# An antibody Fv against a Spongiactinospora ATP-binding protein

Target, an ATP-binding protein from Spongiactinospora: MNVQYGVRAPWIGGDTSALNWRRSFHGRVDEIGGARDFVGFLLANTRFAEQAEFAVSEFAGNALRHTISGQRGGWFCVHIGMGANGMAISDHGGPRATVCVAVRDLGGSGIPAIEVREGHESRGGLAAIAEFAVTLGCDGSPQRGHLVWAELGLPEAA

Starting Fv, numbered sequentially along each chain: VH: QVQLVQSGAEVKKPGASVKVSCKASGYTLTSYAIHWVRQAPGQGLEWMGWILLQIDLANYTQMFQGRVTMTRDTSISTAYMEVSRLRSDDTAVYYCARFEKLSPGIYELDVWGKGTTVTVSS VL: QSALTQPPSASGSPGQSVTISCTGTSSDIGDDGYVSWYQQHPGKAPKLMIYEDSKRLSGVPDRFSGSKSGNTASLTVSGLQAEDEADYYCSSNTVLPDTVFGGGTKLTVL

Computed backbone of the complex, before any changes:
Amino acid sequence: MNVQYGVRAPWIGGDTSALNWRRSFHGRVDEIGGARDFVGFLLANTRFAEQAEFAVSEFAGNALRHTISGQRGGWFCVHIGMGANGMAISDHGGPRATVCVAVRDLGGSGIPAIEVREGHESRGGLAAIAEFAVTLGCDGSPQRGHLVWAELGLPEAA
Amino acid sequence: QVQLVQSGAEVKKPGASVKVSCKASGYTLTSYAIHWVRQAPGQGLEWMGWILLQIDLANYTQMFQGRVTMTRDTSISTAYMEVSRLRSDDTAVYYCARFEKLSPGIYELDVWGKGTTVTVSS
Amino acid sequence: QSALTQPPSASGSPGQSVTISCTGTSSDIGDDGYVSWYQQHPGKAPKLMIYEDSKRLSGVPDRFSGSKSGNTASLTVSGLQAEDEADYYCSSNTVLPDTVFGGGTKLTVL
Repeated sequence: MNVQYGVRAPWIGGDTSALNWRRSFHGRVDEIGGARDFVGFLLANTRFAEQAEFAVSEFAGNALRHTISGQRGGWFCVHIGMGANGMAISDHGGPRATVCVAVRDLGGSGIPAIEVREGHESRGGLAAIAEFAVTLGCDGSPQRGHLVWAELGLPEAA
Repeated sequence: QVQLVQSGAEVKKPGASVKVSCKASGYTLTSYAIHWVRQAPGQGLEWMGWILLQIDLANYTQMFQGRVTMTRDTSISTAYMEVSRLRSDDTAVYYCARFEKLSPGIYELDVWGKGTTVTVSS
Repeated sequence: QSALTQPPSASGSPGQSVTISCTGTSSDIGDDGYVSWYQQHPGKAPKLMIYEDSKRLSGVPDRFSGSKSGNTASLTVSGLQAEDEADYYCSSNTVLPDTVFGGGTKLTVL
């Protein structure tokens, strides 16, 4: 399990070779369903759709619980980035696409959304994401907000 | 009884534009995506793009970048597809189809319009 | 030059079984992607028959079955009937919901 702290999300935020999608949501629990549907639609009919829905739901829930995103007038932003140039060569010689799903929060006081400690209840959700994600990371600060992200890959062999 | 009702056949000259409408009946066009698919005479299905209806977000196949525009008017449950700078090889039947969530992470083109024939000739 | 390869034609006699193949890359069809199948009669819009590799849409007869092995998906029509004469398309979604169709297979009932 590799959690990357202070590392920029792949393909998100200024990578001109990547495809990027984003959508903002009000900082309320009842908006998380729409966030799941957004990533599920964009990744429809792949095993990544369910993984992305789970990851975005956990990231958004953490953003609402632990940052200004969950306060009155707060918001969070869902990102999907895809690397056209970052294709990996599989064991069988074909390129495979990878994707990054992320949630941007508004920061503030408290524990960053991705930071996991032994015994915390949010650890279970992030630990589950770490089991299926190629990489799990966080960029940003309490002052500027965080981008919490998971890279999902299509390896030919596990 | 969900239906997608498309506008009628069009005959156009090369260089013109065509705008096809797709109206949802028995279903409100606010929560799902519409895909557009065309089929030239005697040919297979060719995907053109999709539009997400909750927000005005669309994606097009590379061949149609710069020539196609997909829009929607949710107040009348209608999606639109416009092709500009028509060529004779744009002669085809143009279908709209709704992209429905059947289960978690699974979306399919489960309801199709009857198609709109566009003929491009001099 | 579809990314999904289907035979251009298939045929069988009434009561026989016919299998139509659809071959792509591992990202199109393999363990990470799902395949759908559409039936199209002349002059009609396509109709979704099979999704998620093997699931029949409600109202589709159980003599239509889908399967997948490696990078090849298959549609099998058992107990072939005259009304099964149609074009059949496989499809998948790549990384986005951008739909890729196979070239189509014309099924003839002899």

All structures and binding effects reported here were computed, and none were measured.

## The light-chain loops and the target's F41 helix

The first design carried light-chain S26D, at a CDR-L1 serine with no steady target contact. The change seemed to do nothing for predicted binding, and the starting Fv remained the template. The aspartate lay near target D91, a like charge, but any repulsion was apparently too weak to matter.

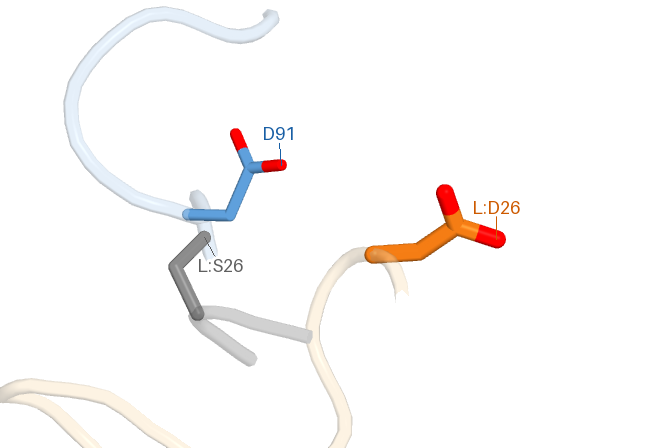
Light-chain S26D near target D91, with the old binder laid onto the new pose; in the close-ups the old side chain is gray, the new one orange and target residues blue. These views use one predicted model apiece and draw its polar contacts as dashes; the text goes by what most predictions agree on, which may be fewer bonds.

Heavy-chain L52F replaced a CDR-H2 leucine that rested against target F41. The variant gained predicted affinity and became the template. The phenylalanine reached both F38 and F41 of the target, so a larger aromatic side chain probably covered this hydrophobic helix face better. Target D37 also changed partners, losing its salt bridge to heavy-chain K101 while gaining packing from heavy-chain Y32 and a hydrogen bond from heavy-chain Q54.

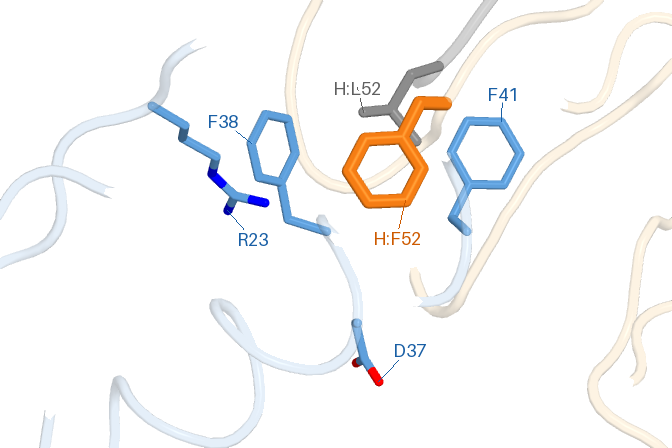
Heavy-chain L52F with target R23, D37, F38 and F41.

Light-chain N93R altered a CDR-L3 asparagine that hydrogen-bonded to target N45 and packed against it. With N93R the modelled interaction was reinforced, and the substitution was carried forward. The arginine kept only the packing, while light-chain D32 formed a salt bridge with target R96. Heavy-chain L57 and Y107 lost contact with target W21 and F41, respectively. The new salt bridge may have contributed, but the arginine's own contacts did not explain the gain.

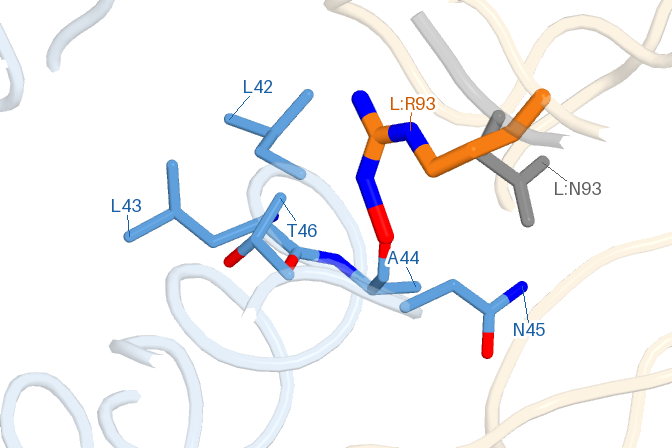
Light-chain N93R with target L42, L43, A44, N45 and T46.

## CDR-H2 beside target W21 and R23

Heavy-chain Q54E put a charge on a glutamine that hydrogen-bonded to target R23 and D37. This variant was predicted to engage the target less strongly than the template did, and was dropped. The glutamate formed a salt bridge with R23 but also sat close to D37, and light-chain D32 lost its bridge to target R96. A neutral amide probably suited a spot between opposite charges better, since it could bond to both.

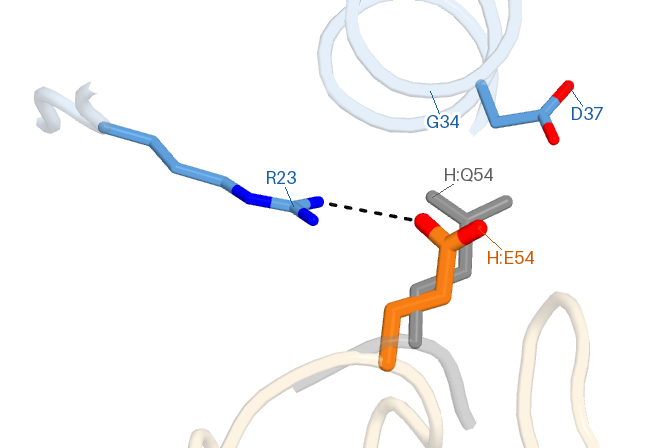
Heavy-chain Q54E with target R23, G34 and D37.

Heavy-chain L57E replaced a leucine that now only grazed target F38. The change seemed to hurt predicted binding badly and was set aside. The glutamate packed against target W21, which lost its contact with light-chain L96, and heavy-chain Q54 no longer bonded to target R23. In this pose the carboxylate had no polar partner, so it may have been costly to shield from water.

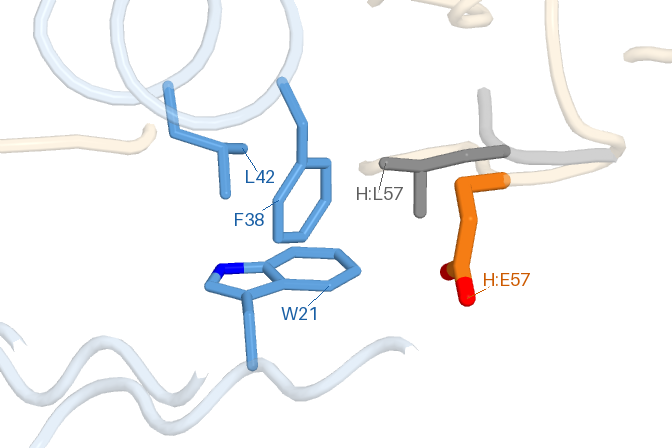
Heavy-chain L57E with target W21, F38 and L42.

Heavy-chain I55Y enlarged a residue that lay against target R23. The variant lost a great deal of predicted affinity, and the template stayed as it was. The tyrosine touched target R23 and F38, while the hydrogen bond from heavy-chain Q54 to R23 disappeared. The ring may have fitted poorly in this arrangement of the loop, although the contacts hardly accounted for so large a loss.

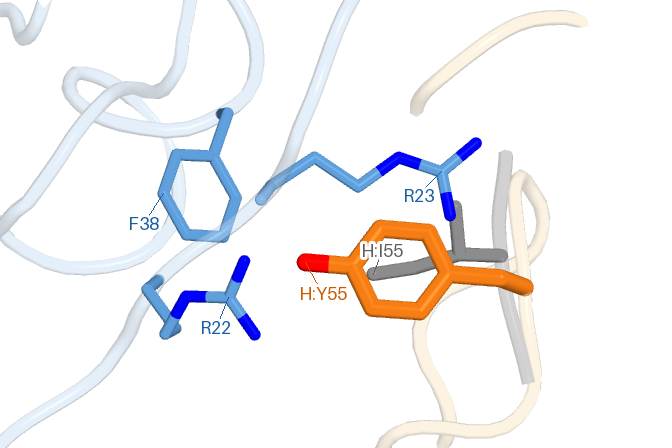
Heavy-chain I55Y with target R22, R23 and F38.

## CDR-H3 and its neighbouring loops

Heavy-chain F99L shrank a CDR-H3 residue that packed against target F41 and A44. The computed interaction was essentially undisturbed by F99L, which was not adopted. The leucine kept F41 but fell short of A44, and light-chain L96 picked up target M82. Hydrophobic contact with F41 appeared to be enough here, even without a ring.

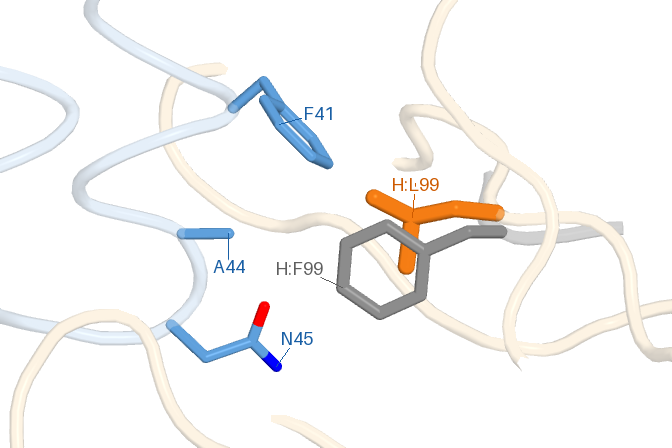
Heavy-chain F99L with target F41, A44 and N45.

The next design combined heavy-chain Q54R and E100L with light-chain D32Y. Q54 had bonded to target R23 and D37, E100 had no steady contact, and D32 had formed salt bridges with target R47 and R96. The variant was predicted to engage the target far less strongly than the template did, and was discarded.

The pose shifted. Heavy-chain R54 only brushed target G34 and D37, L100 still made no steady contact, and heavy-chain F52 slipped off target F38. Light-chain Y32 made a backbone hydrogen bond with target R47 and packed against target F48, A97 and L154. That packing plausibly could not replace the salt bridges, but no single substitution could be blamed.

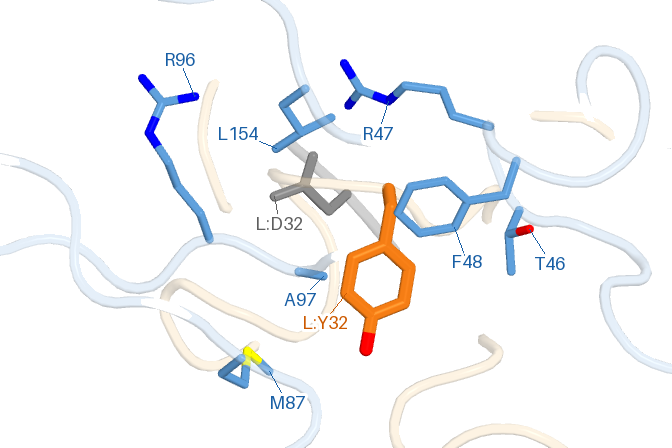
Light-chain D32Y with target T46, R47, F48, M87, R96, A97 and L154.

Heavy-chain L57A and I106F were then tried with light-chain Y34L. L57 had lightly touched target F38 and I106 had skimmed target N45, while Y34 had packed against N45. Together the changes seemed to hurt predicted binding severely, and none was kept. The complex could not be modelled in any reliable pose, so there were no new contacts to interpret. Disruption around N45 was one possible cause.

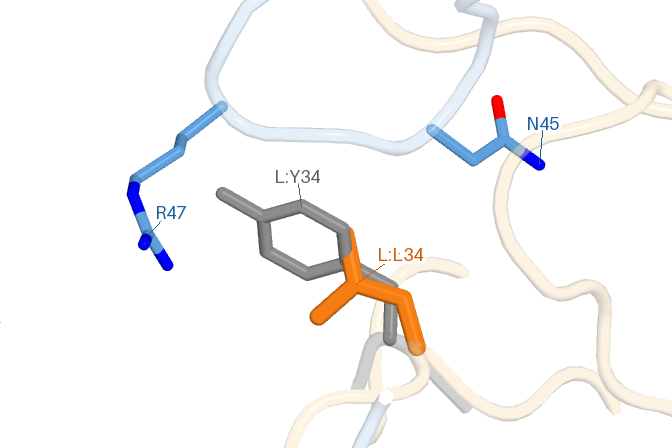
Light-chain Y34L with target N45 and R47.

Heavy-chain A33H replaced a small CDR-H1 residue lying against target F41. The variant lost much predicted affinity and was not carried forward. The histidine still touched F41, but heavy-chain Y32 and Q54 lost hold of target D37, and heavy-chain Y107 lost a hydrogen bond to target E53. A larger, polar side chain probably crowded a place that suited alanine.

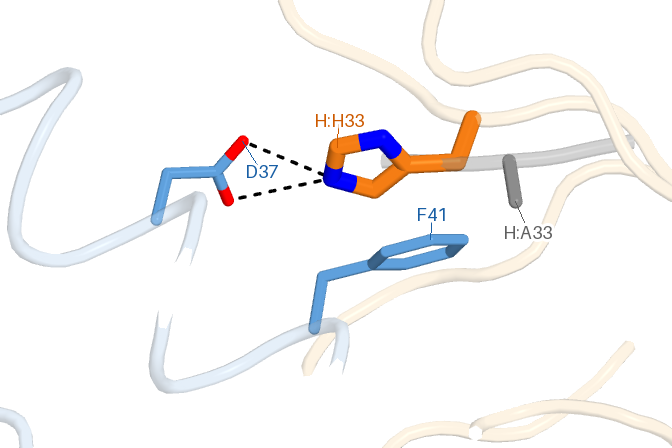
Heavy-chain A33H with target D37 and F41.

## The target's strands and the N45 loop

Heavy-chain I55Y and L57E were next combined with light-chain G33F. I55 had packed against target R23, L57 had grazed target F38, and G33 had no steady contact. With these substitutions the modelled interaction was reinforced, and the design became the template.

In a shifted pose, heavy-chain Y55 lay across target R23, F25, G34 and F38. Heavy-chain E57 now had polar partners, forming a hydrogen bond with target W21 and a salt bridge with R23. Light-chain F33 packed against target T46, M82 and A97. Heavy-chain W50 and N59 also reached W21, although light-chain L96 left it and heavy-chain Q54 lost both hydrogen bonds.

Each heavy-chain substitution had been strongly unfavorable alone, so the new pose probably gave them surroundings they had lacked. G33F was never tried separately, and its share of the gain remained unknown.

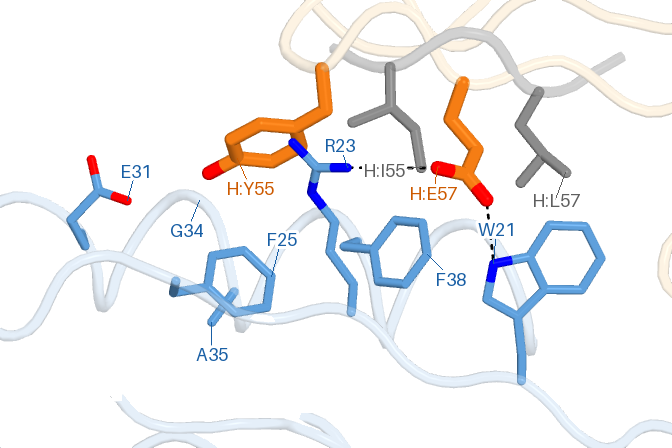
Heavy-chain I55Y and L57E with target W21, R23, F25, E31, G34, A35 and F38.

Light-chain V95I lengthened a CDR-L3 residue that packed against target M82 and G83. The variant was predicted to engage the target about as strongly as the template did, so valine stayed. The isoleucine made no steady contact, heavy-chain W50 and N59 left target W21, and heavy-chain E57 gained target F38. The packing at light-chain position 95 thus appeared dispensable.

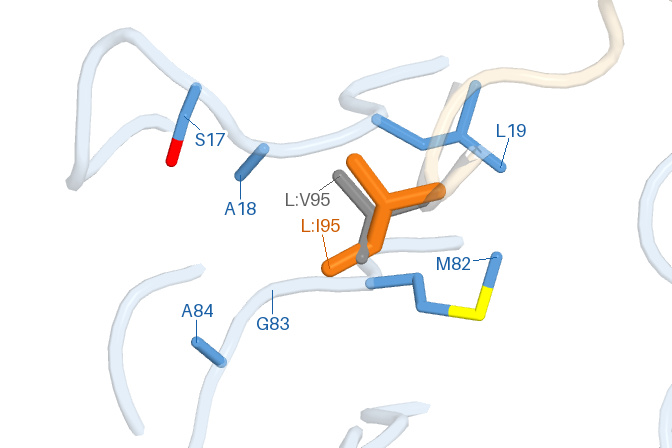
Light-chain V95I with target S17, A18, L19, M82, G83 and A84.

Another design joined heavy-chain A33K and G105S with light-chain D31E. A33 had packed against target F41, G105 had made a backbone hydrogen bond with target N45, and D31 had just brushed target R47, S90, H92 and R96. The changes seemed to hurt predicted binding, and the template was retained.

Heavy-chain K33 still touched F41, heavy-chain S105 kept the backbone bond and added a hydrogen bond to target E53, and light-chain E31 made a backbone hydrogen bond with R47. However, heavy-chain Y32, N59 and P104 lost their packing on target D37, W21 and E50, respectively. The loss at D37 echoed A33H and suggested crowding again, though the lysine's effect was not isolated.

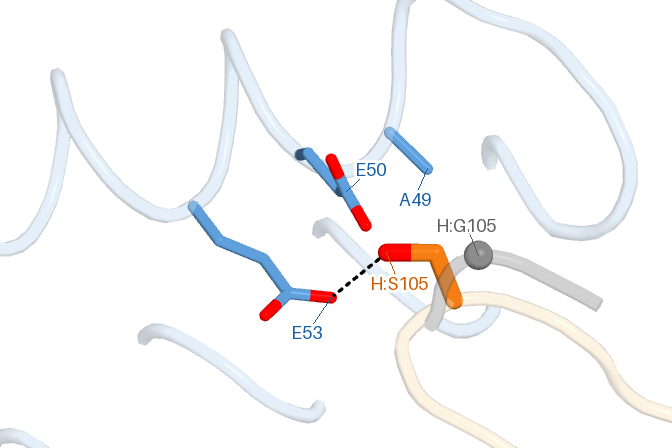
Heavy-chain G105S with target A49, E50 and E53.

Heavy-chain F99Y was tried with light-chain R93E and L96A. F99 had packed against target F41 and A44. R93 now hydrogen-bonded to the backbone of target L42 and A44 and touched target T46, while L96 rested on target A18 and L19. The variant lost a large amount of predicted affinity and was set aside.

Heavy-chain Y99 kept the same partners. Light-chain E93 bonded to and packed against target N45 instead, and light-chain A96 retained only L19. Light-chain D32 and V95 also lost contacts with target A97 and G83, respectively. Glutamate cannot normally donate hydrogen bonds to backbone carbonyls as arginine can, so the charge reversal was a plausible cause, as was the reduced packing.

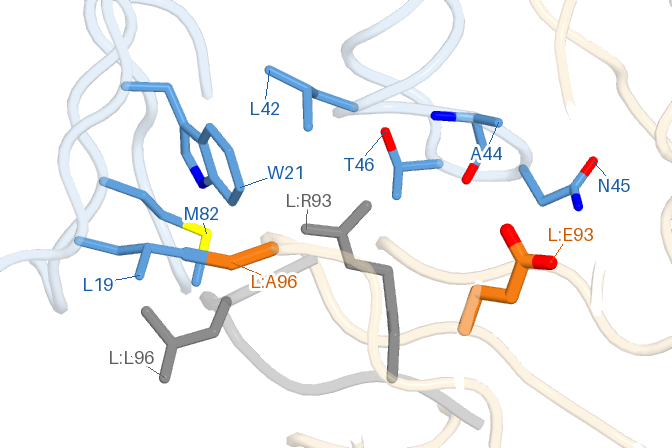
Light-chain R93E and L96A with target L19, W21, L42, A44, N45, T46 and M82.

## The whole interface

The best design carried heavy-chain L52F, I55Y and L57E with light-chain G33F and N93R. It was predicted to bind far better than the starting Fv, with moderate confidence in the modelled interface.

Final Fv: VH: QVQLVQSGAEVKKPGASVKVSCKASGYTLTSYAIHWVRQAPGQGLEWMGWIFLQYDEANYTQMFQGRVTMTRDTSISTAYMEVSRLRSDDTAVYYCARFEKLSPGIYELDVWGKGTTVTVSS VL: QSALTQPPSASGSPGQSVTISCTGTSSDIGDDFYVSWYQQHPGKAPKLMIYEDSKRLSGVPDRFSGSKSGNTASLTVSGLQAEDEADYYCSSRTVLPDTVFGGGTKLTVL

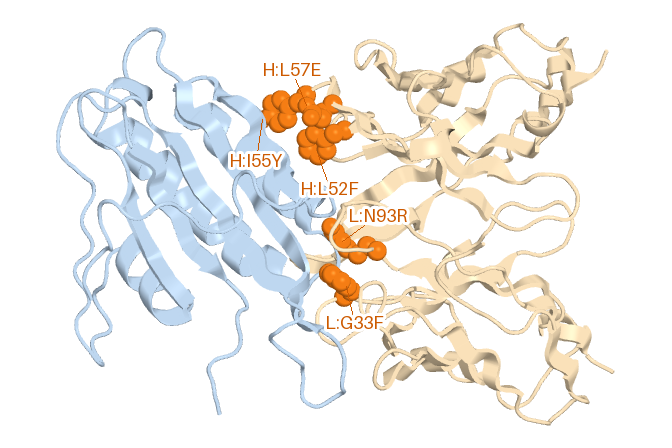
The final complex, with the target pale blue, the binder pale orange and side chains that differ from the start shown as orange spheres.

The predictions favored hydrophobic cover over target F38, F41 and L42, supplied by heavy-chain W50, F52, F99 and Y107. Phenylalanine did better than leucine at heavy-chain position 52, either served at 99, and a small alanine suited 33. Around target W21 and R23, heavy-chain Y55 and E57 were favored only together and alongside light-chain F33.

The target's N45 loop was held by backbone hydrogen bonds from heavy-chain G105 and Y107 and light-chain Y34, with arginine preferred at light-chain position 93 nearby. Complementary charges completed the interface, with light-chain D32 facing target R47 and R96, and heavy-chain K101 facing target E53.

The predictions argued against bulky polar residues at heavy-chain position 33, an acid at heavy-chain 54 beside target D37, and carboxylates packed without a polar partner. Less certainly, they disfavored removing the charge of light-chain D32 or reversing that of light-chain R93.